Mutating a minibinder against a GAD-like domain-containing protein

The target is a GAD-like domain-containing protein from uncultured Oscillibacter sp.

Target sequence: MDLFQSFQRECPAPAALCGKYASVLPPELLNVWRGYGFGTLLDGCLKIINPDEYQDLLWDTYALGDSAIPVFATAFAGLLTWEKGRYLRFVNYQSGTFEDVCAGLKFFWCDLADGVFNDRFLELAQYREAVQTLGPLDFDECFG

Starting binder sequence: MREEEEGEPYDEYRFLLFVLRNVRNLREIKEELRESGELSDEEIQRKLLQKVAKEVRETLKALQ

Computed backbone of the complex, before any changes:
């Protein structure tokens, strides 16, 4: 039915962590943390991640400001960062590139559900083929 | 490259983490680029990400 019917939880998001990010992340994402936790969408192709676990990677590789928060990870070594309280950016460690994705999370969830990103940063068809060929990913893995 | 080379090594995520830890001086390189004052933040970002991508590729080749 909807996007989150395929959600698979990896771990809950503790209340203290939600509190830590309450002033800097949009309520739409915090509601997902509280209701679903950290885990995967689209059969593992997109991950809703704990920003604390990716902060050091981002810090060491990022020069576009000090307020970027890594909130999603993709199956092909990408991060989606929440920028300036307003928009998402895709940072692709495999290709060494980055691009702005969309303003706000309301449009992100709608477009994700409608398949707008499937041939963009998700590469969903390629992901599904890789899973059939190489097996599913653990939560901390990606395809190369 | 392989025939249908799918360039989809299963270990790349795990390897990406290790490569970043092994690419010495990333933080120092970032600060040196910033201190030059000649590059925009976008130019610095591009250089950093290209270095990461290159190091990942070189290390994967070395593991063959």
């Amino acid at each position: 039915m909807d996007l989150f019917q395929s959600f698979q939880r990896e771990c809950p998001a503790p209340a203290a962590l939600c509190g830590k990010y309450a002033s800097v992340l949009p309520p739409e994402l915090l509601n997902v943390w509280r209701g679903y936790g950290f885990g995967t969408l689209l059969d593992g192709c997109l991950k809703i991640i704990n920003p604390d676990e990716y902060q050091d990677l981002l810090w060491d590789t990022y020069a576009l400001g000090d307020s970027a928060i890594p909130v999603f990870a993709t199956a092909f070594a990408g991060l989606l960062t929440w920028e300036k309280g307003r928009y998402l950016r895709f940072v692709n460690y495999q290709s060494g590139t980055f691009e702005d994705v969309c303003a706000g999370l309301k449009f992100f969830w709608c477009d994700l559900a409608d398949g707008v990103f499937n041939d963009r940063f998700l590469e969903l068809a390629q992901y599904r083929e890789a899973v059939q060929t190489l097996g599913p990913l653990d939560f901390d893995e990606c395809f190369g | 490259m392989r025939e249908e080379e799918e360039g989809e090594p299963y270990d790349e995520y795990r390897f990406l983490l290790f490569v970043l830890r092994n690419v010495r001086n990333l933080r120092e390189i970032k600060e040196e680029l910033r201190e030059s004052g000649e590059l925009s933040d976008e130019e610095i970002q591009r250089k950093l990400l290209q270095k990461v991508a290159k190091e990942v590729r070189e290390t994967l080749k070395a593991l063959q």

All structures and changes in binding described here are computed predictions, and none has been checked by experiment.

What happens when the binder receives P9I in its first strand and V23L in its first helix? The mutant ranks better than the start and becomes the incumbent, the best design so far. P9 only grazes the target's C142 and F143, whereas I9 rests against the target's L134. Position 23 makes no lasting target contact either way, and the binder's Y13 and L16 lose touch with the target's Y54 and Y93, respectively. The new hydrophobic contact may explain the gain, though neither mutation is tested alone.

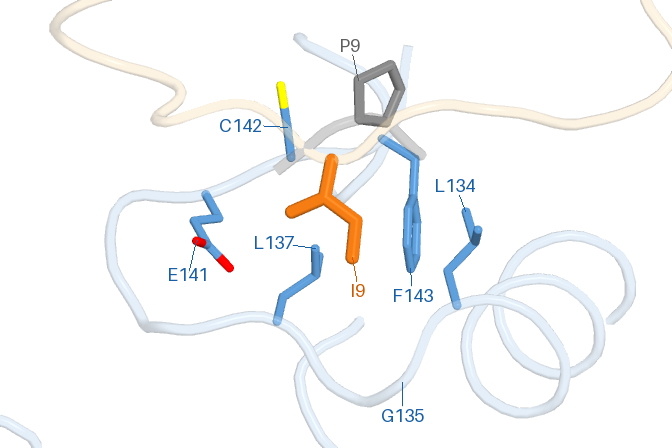
P9I near the target's L134, L137, C142 and F143, with the old side chain gray, the new one orange and target residues blue. Dashes in these pictures mark polar contacts in a single prediction; a bond that most other predictions lack is treated as absent in the text.

How does A53M, in the binder's third helix, fare? It ranks far worse. A53 sits against the target's S95, and with methionine there the model cannot place the binder reliably. The site probably has little room for a longer side chain.

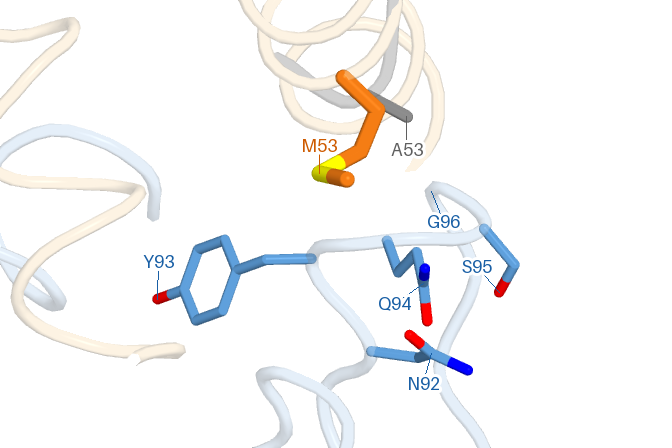
A53M beside the target's Q94, S95 and G96.

What about L48F with Q50E, in the same helix? The pair is predicted to impair binding severely. The binder's L48 brushes the target's T61 and A63, while Q50 hydrogen-bonds to the backbone of the target's S95 and G96. No dependable complex emerges, so either the bulky ring or the loss of glutamine's hydrogen-bond donor could be responsible.

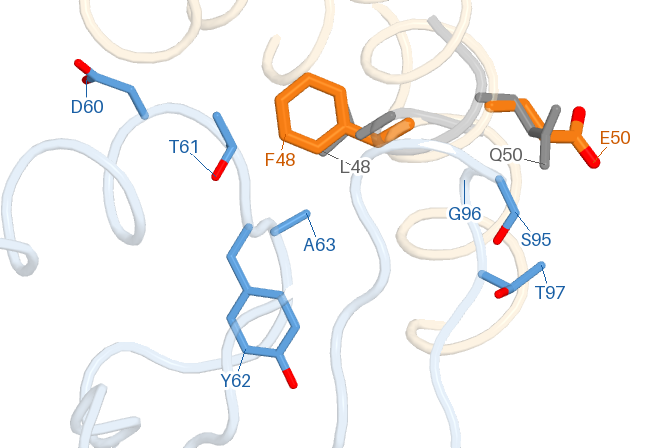
L48F and Q50E with the target's T61, A63, S95 and G96.

How does Q50M do alongside L20F in the first helix? This mutant ranks worse, and its placement is uncertain. In the incumbent, L20 lies against the target's L57, a fit that a ring might disturb. Methionine, like glutamate, cannot donate Q50's hydrogen bonds to the target backbone, although both substitutions come with a second mutation.

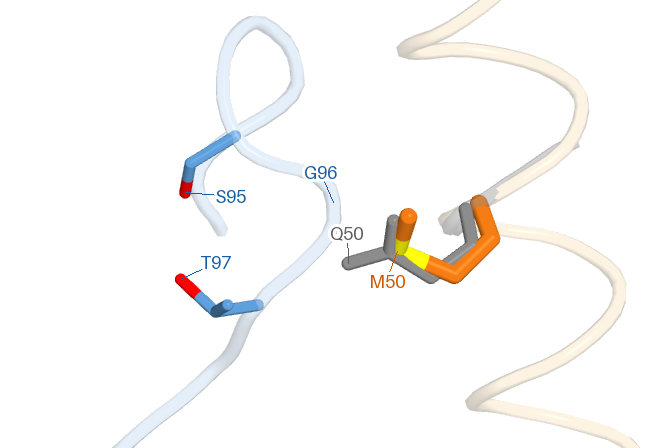
Q50M next to the target's S95, G96 and T97.

What does D41G do in the third helix? The binder becomes less likely to bind, by the model, which finds no convincing arrangement for it. D41 only skims the target's A63 and L64, so contacts explain little. Glycine may loosen the helix.

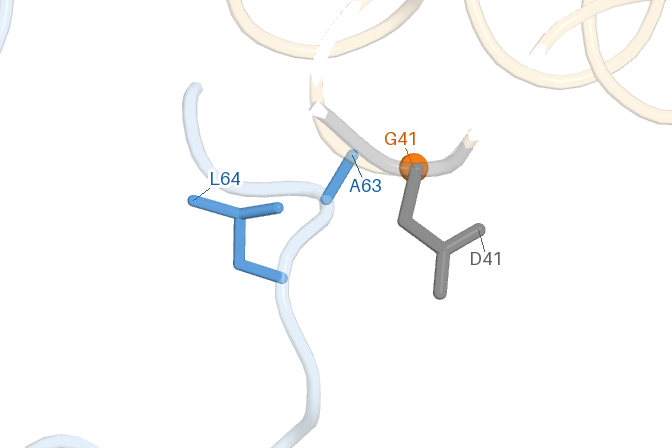
D41G near the target's A63 and L64.

And the neighboring charge reversal, E42K? It is predicted to be harmful. The binder's E42 lightly touches the target's L64 and F98, and the mutant has no reliable docking. There is no salt bridge with the target to lose, so the cause is unclear.

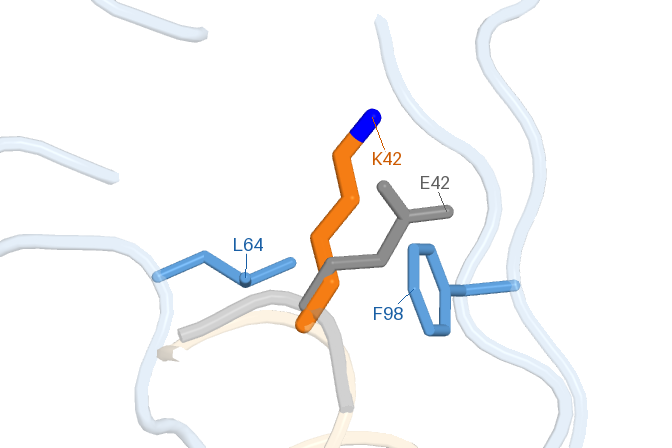
E42K near the target's L64 and F98.

What follows from E12M, in the first helix? The mutant ranks far better and takes over as the incumbent. E12 hardly reaches the target's C142, but M12 nestles among the target's Y54, A73, A77, L79 and C142, and its backbone hydrogen-bonds to that of the target's D140. Nearby, the binder's Y13 now meets the target's Y54 and L57, and L16 regains the target's Y93. A flexible, nonpolar side chain appears to suit this largely hydrophobic pocket, where burying a charge would be costly.

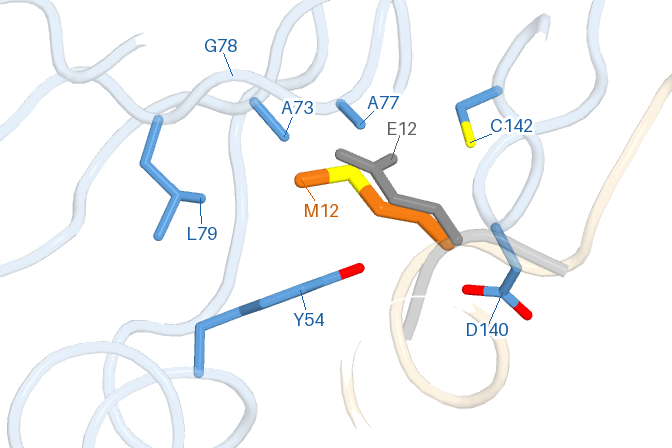
E12M among the target's Y54, A73, A77, L79, D140 and C142.

How do D41R and L60A, both in the third helix, compare? They rank far worse, leaving the binding geometry unresolved. D41 is peripheral, while the binder's L60 leans on the target's G144. Alanine may be too short to keep that contact, but arginine could also be at fault, since D41G alone is unfavorable.

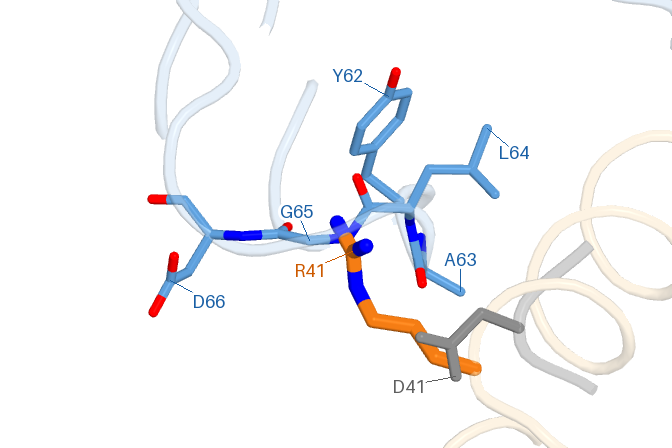
D41R near the target's A63, L64 and D66.

What is the effect of R2I, in the opening loop, with L49F in the third helix? Predicted binding suffers greatly, and the model settles on no trustworthy complex. R2 has no persistent target contact, but L49 fits among the target's V91, Y93, G96, T97 and F98. Crowding of that site by phenylalanine is the likelier explanation.

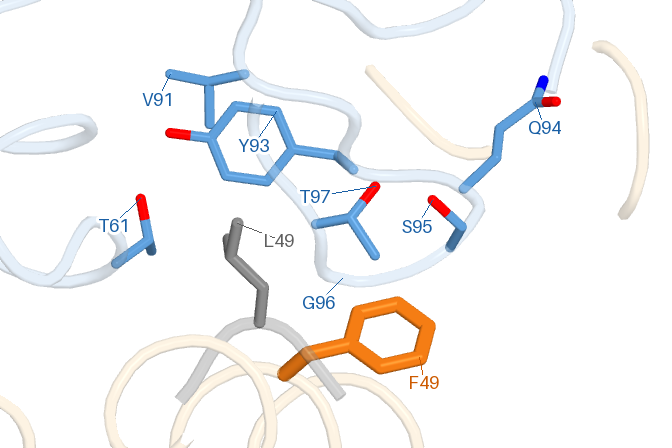
L49F with the target's V91, Y93, G96 and T97.

How does the third helix respond to D41N with Q45L? The mutant ranks far worse and cannot be positioned with confidence. Unlike the marginal D41, the binder's Q45 hydrogen-bonds to the backbone of the target's T61 and A63 while touching Y62, L64 and F98. Leucine's side chain cannot make those bonds, a plausible cost, though D41N may contribute.

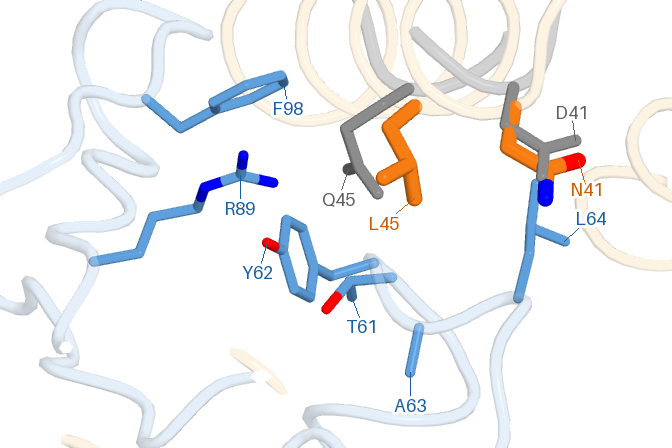
Q45L and D41N with the target's T61, Y62, A63, L64 and F98.

What comes of G7I, in the opening loop, with Y13L in the first helix? The pair is predicted to improve binding, and this mutant is the new incumbent. G7 scarcely meets the target's L134, whereas I7 lies against both L134 and F143. L13 keeps the tyrosine's contacts with the target's Y54 and L57 and adds E53. Broader hydrophobic coverage may be the reason, but the credit cannot be divided.

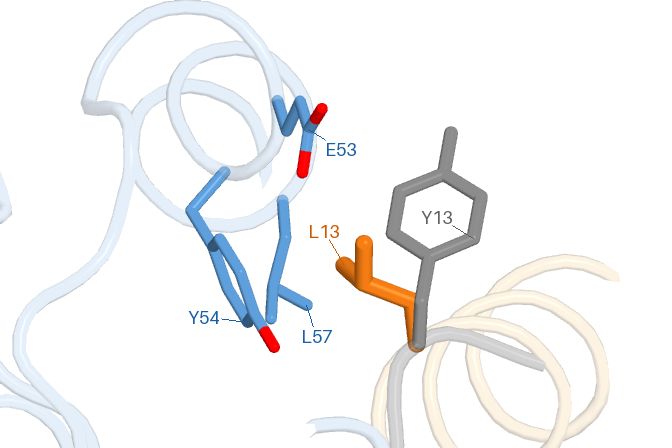
Y13L against the target's E53, Y54 and L57.

How does A53M behave in this updated binder? It again ranks far worse, with no credible docking. A53 still adjoins the target's S95, and the repeated result supports the idea of a tight space.

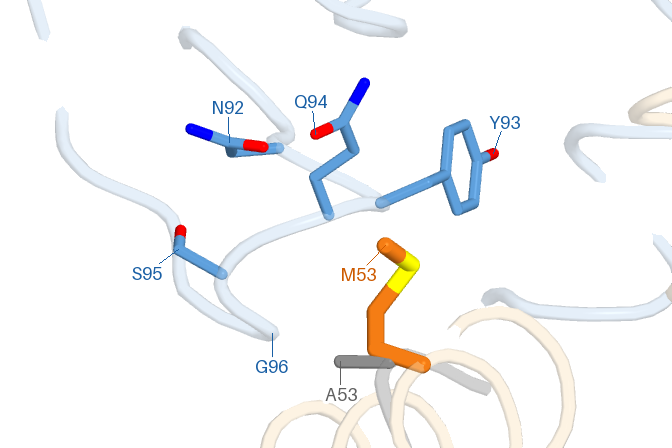
A53M in the updated binder, beside the target's Q94, S95 and G96.

What if V52I accompanies A53M? The mutant is far less likely to bind, by the model, and its position is undetermined. The binder's V52 touches the target's Y93. Since A53M alone is strongly unfavorable, little can be learned about isoleucine here.

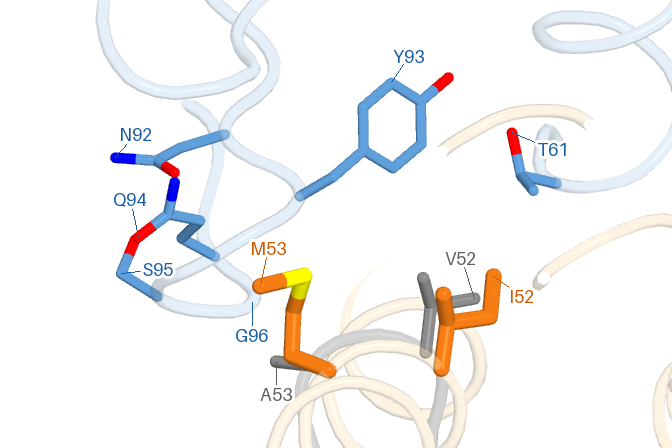
A53M and V52I near the target's T61, Y93 and S95.

Where does K30D, in the second helix, lead when combined with L60V? To a mutant that ranks far worse. The binder's K30 hydrogen-bonds to the backbone of the target's W59 and Y62, but D30 makes no steady contact. V60 still reaches the target's G144. The binder's R34 trades a hydrogen bond to the target's A63 backbone for contact with L64, and the binder's L20 leaves the target's L57. New contacts by the binder's R46 and V52 evidently do not compensate. Losing lysine's donor group is the more apparent cost.

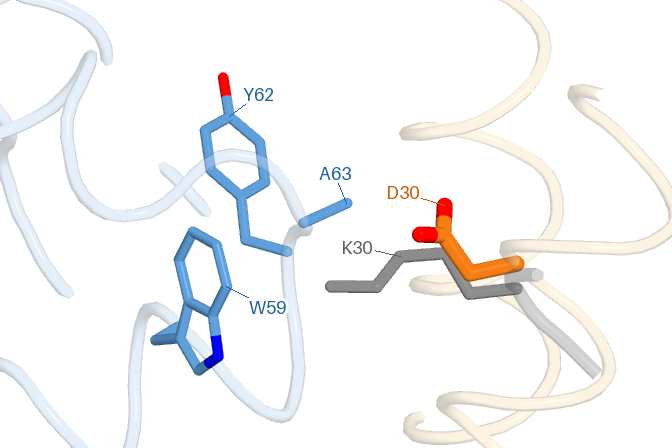
K30D by the target's W59, Y62 and A63.

What does L49F do when paired with L60I? The combination is predicted to be very harmful and yields no well-defined complex. The binder's L60 contact with the target's G144 might be disturbed, but L49F now appears in two much poorer mutants, strengthening the suspicion that its site favors leucine.

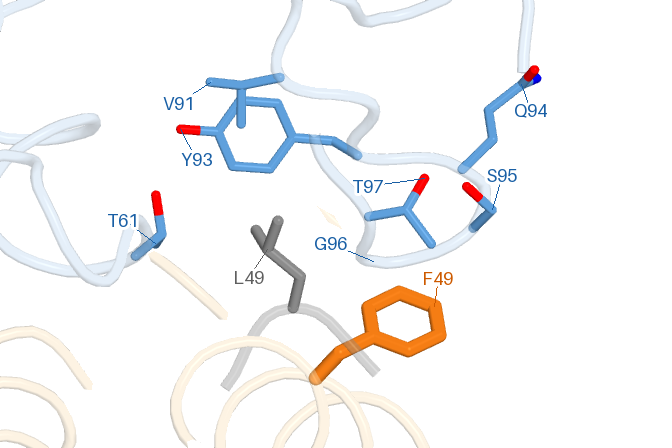
L49F facing the target's V91, Y93, G96 and T97.

How do I44E and A53N, in the third helix, turn out? They rank far worse, and the model is unsure where the binder sits. I44 covers the target's A63, a nonpolar contact ill suited to glutamate. Asparagine, like methionine, may crowd the target's S95. Either could account for the result.

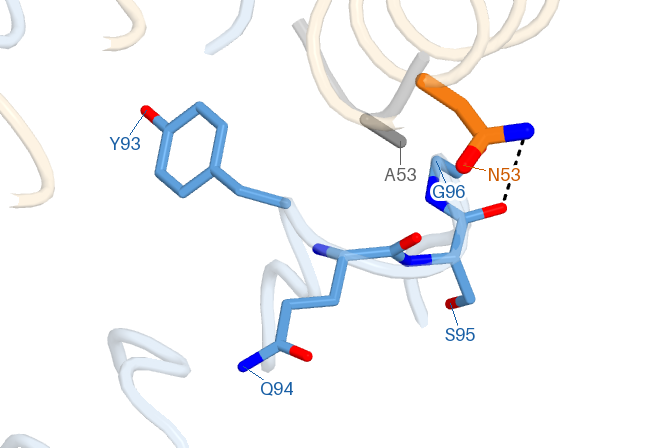
A53N beside the target's Q94, S95 and G96.

And E8D, in the first strand, together with L48F? The model expects much weaker binding and offers no reliable structure. The binder's E8 bonds to the target's G144 backbone to backbone, which aspartate could also do in principle. L48 only brushes the target's T61, Y62 and A63, yet both mutants containing L48F rank far worse, so the ring may not fit.

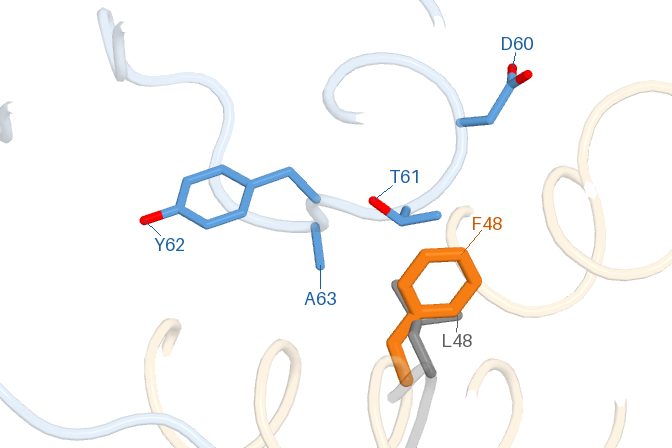
L48F near the target's T61, Y62 and A63.

What results from L16E in the first helix with K30M in the second? This mutant ranks far worse. L16 contacts the target's L57 and Y93, whereas E16 gives up Y93 and lies against Y54 and L57, putting a charge on a hydrophobic surface. M30 touches the target's Y62 and A63 but lacks lysine's hydrogen bonds. The binder's R27 also swaps its salt bridge with the target's D60 for a hydrogen bond to the W59 backbone. Both mutations plausibly contribute.

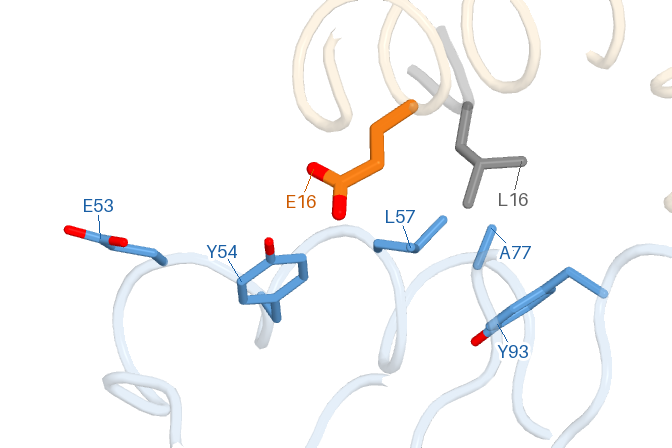
L16E among the target's Y54, L57 and Y93.

How does L16Q fare with E6R in the opening loop? The pair is predicted to impair binding greatly. E6 only grazes the target's G144, and R6 holds no contact. Q16 leaves the target's L57 and Y93 to hydrogen-bond with D140, and the binder shifts. Its I7 and I9 lose the target's L134 and L137, respectively, and its E8 loses the backbone bond to G144. Together with L16E, this suggests that position 16 needs a nonpolar side chain.

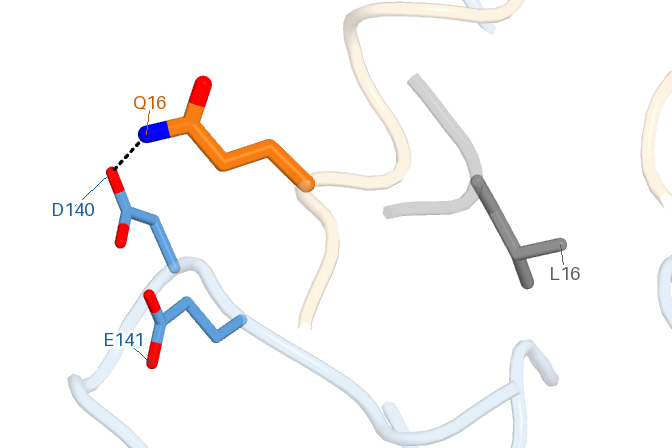
L16Q near the target's D140 and E141.

The best design overall carries G7I, P9I, E12M, Y13L and V23L. It ranks far better than the start, and its interface is modelled with confidence.

Final binder sequence: MREEEEIEIYDMLRFLLFVLRNLRNLREIKEELRESGELSDEEIQRKLLQKVAKEVRETLKALQ

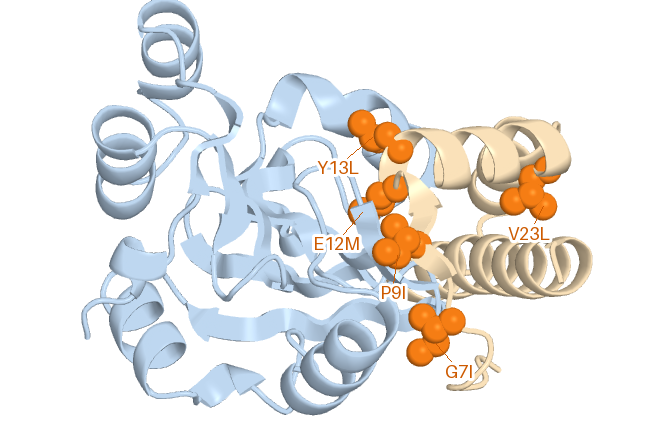
The final complex, with the target pale blue, the binder pale orange and side chains that differ from the start as orange spheres.

For this target, the predictions favor hydrophobic side chains early in the binder. The clearest case is M12, in the pocket around the target's Y54, A77 and L79. The binder's I7 and I9 cover the target's L134 and F143, while its L13, L16 and L20 line the target's L57. The backbones of binder residues 8, 10 and 12 pair with the target's G144, C142 and D140.

Elsewhere, the predictions favor keeping hydrogen-bond donors at the binder's K30, Q45 and Q50, which in the incumbents tested reach the target's backbone, along with R27 opposite the target's D60. They also favor leucine at binder position 49 and the small alanine at 53. The clearest things to avoid are methionine at 53, glycine at 41 and lysine at 42. Paired mutations argue, less firmly, against polar residues at 16, aromatic rings at 48 and 49, and replacing I44 or L60.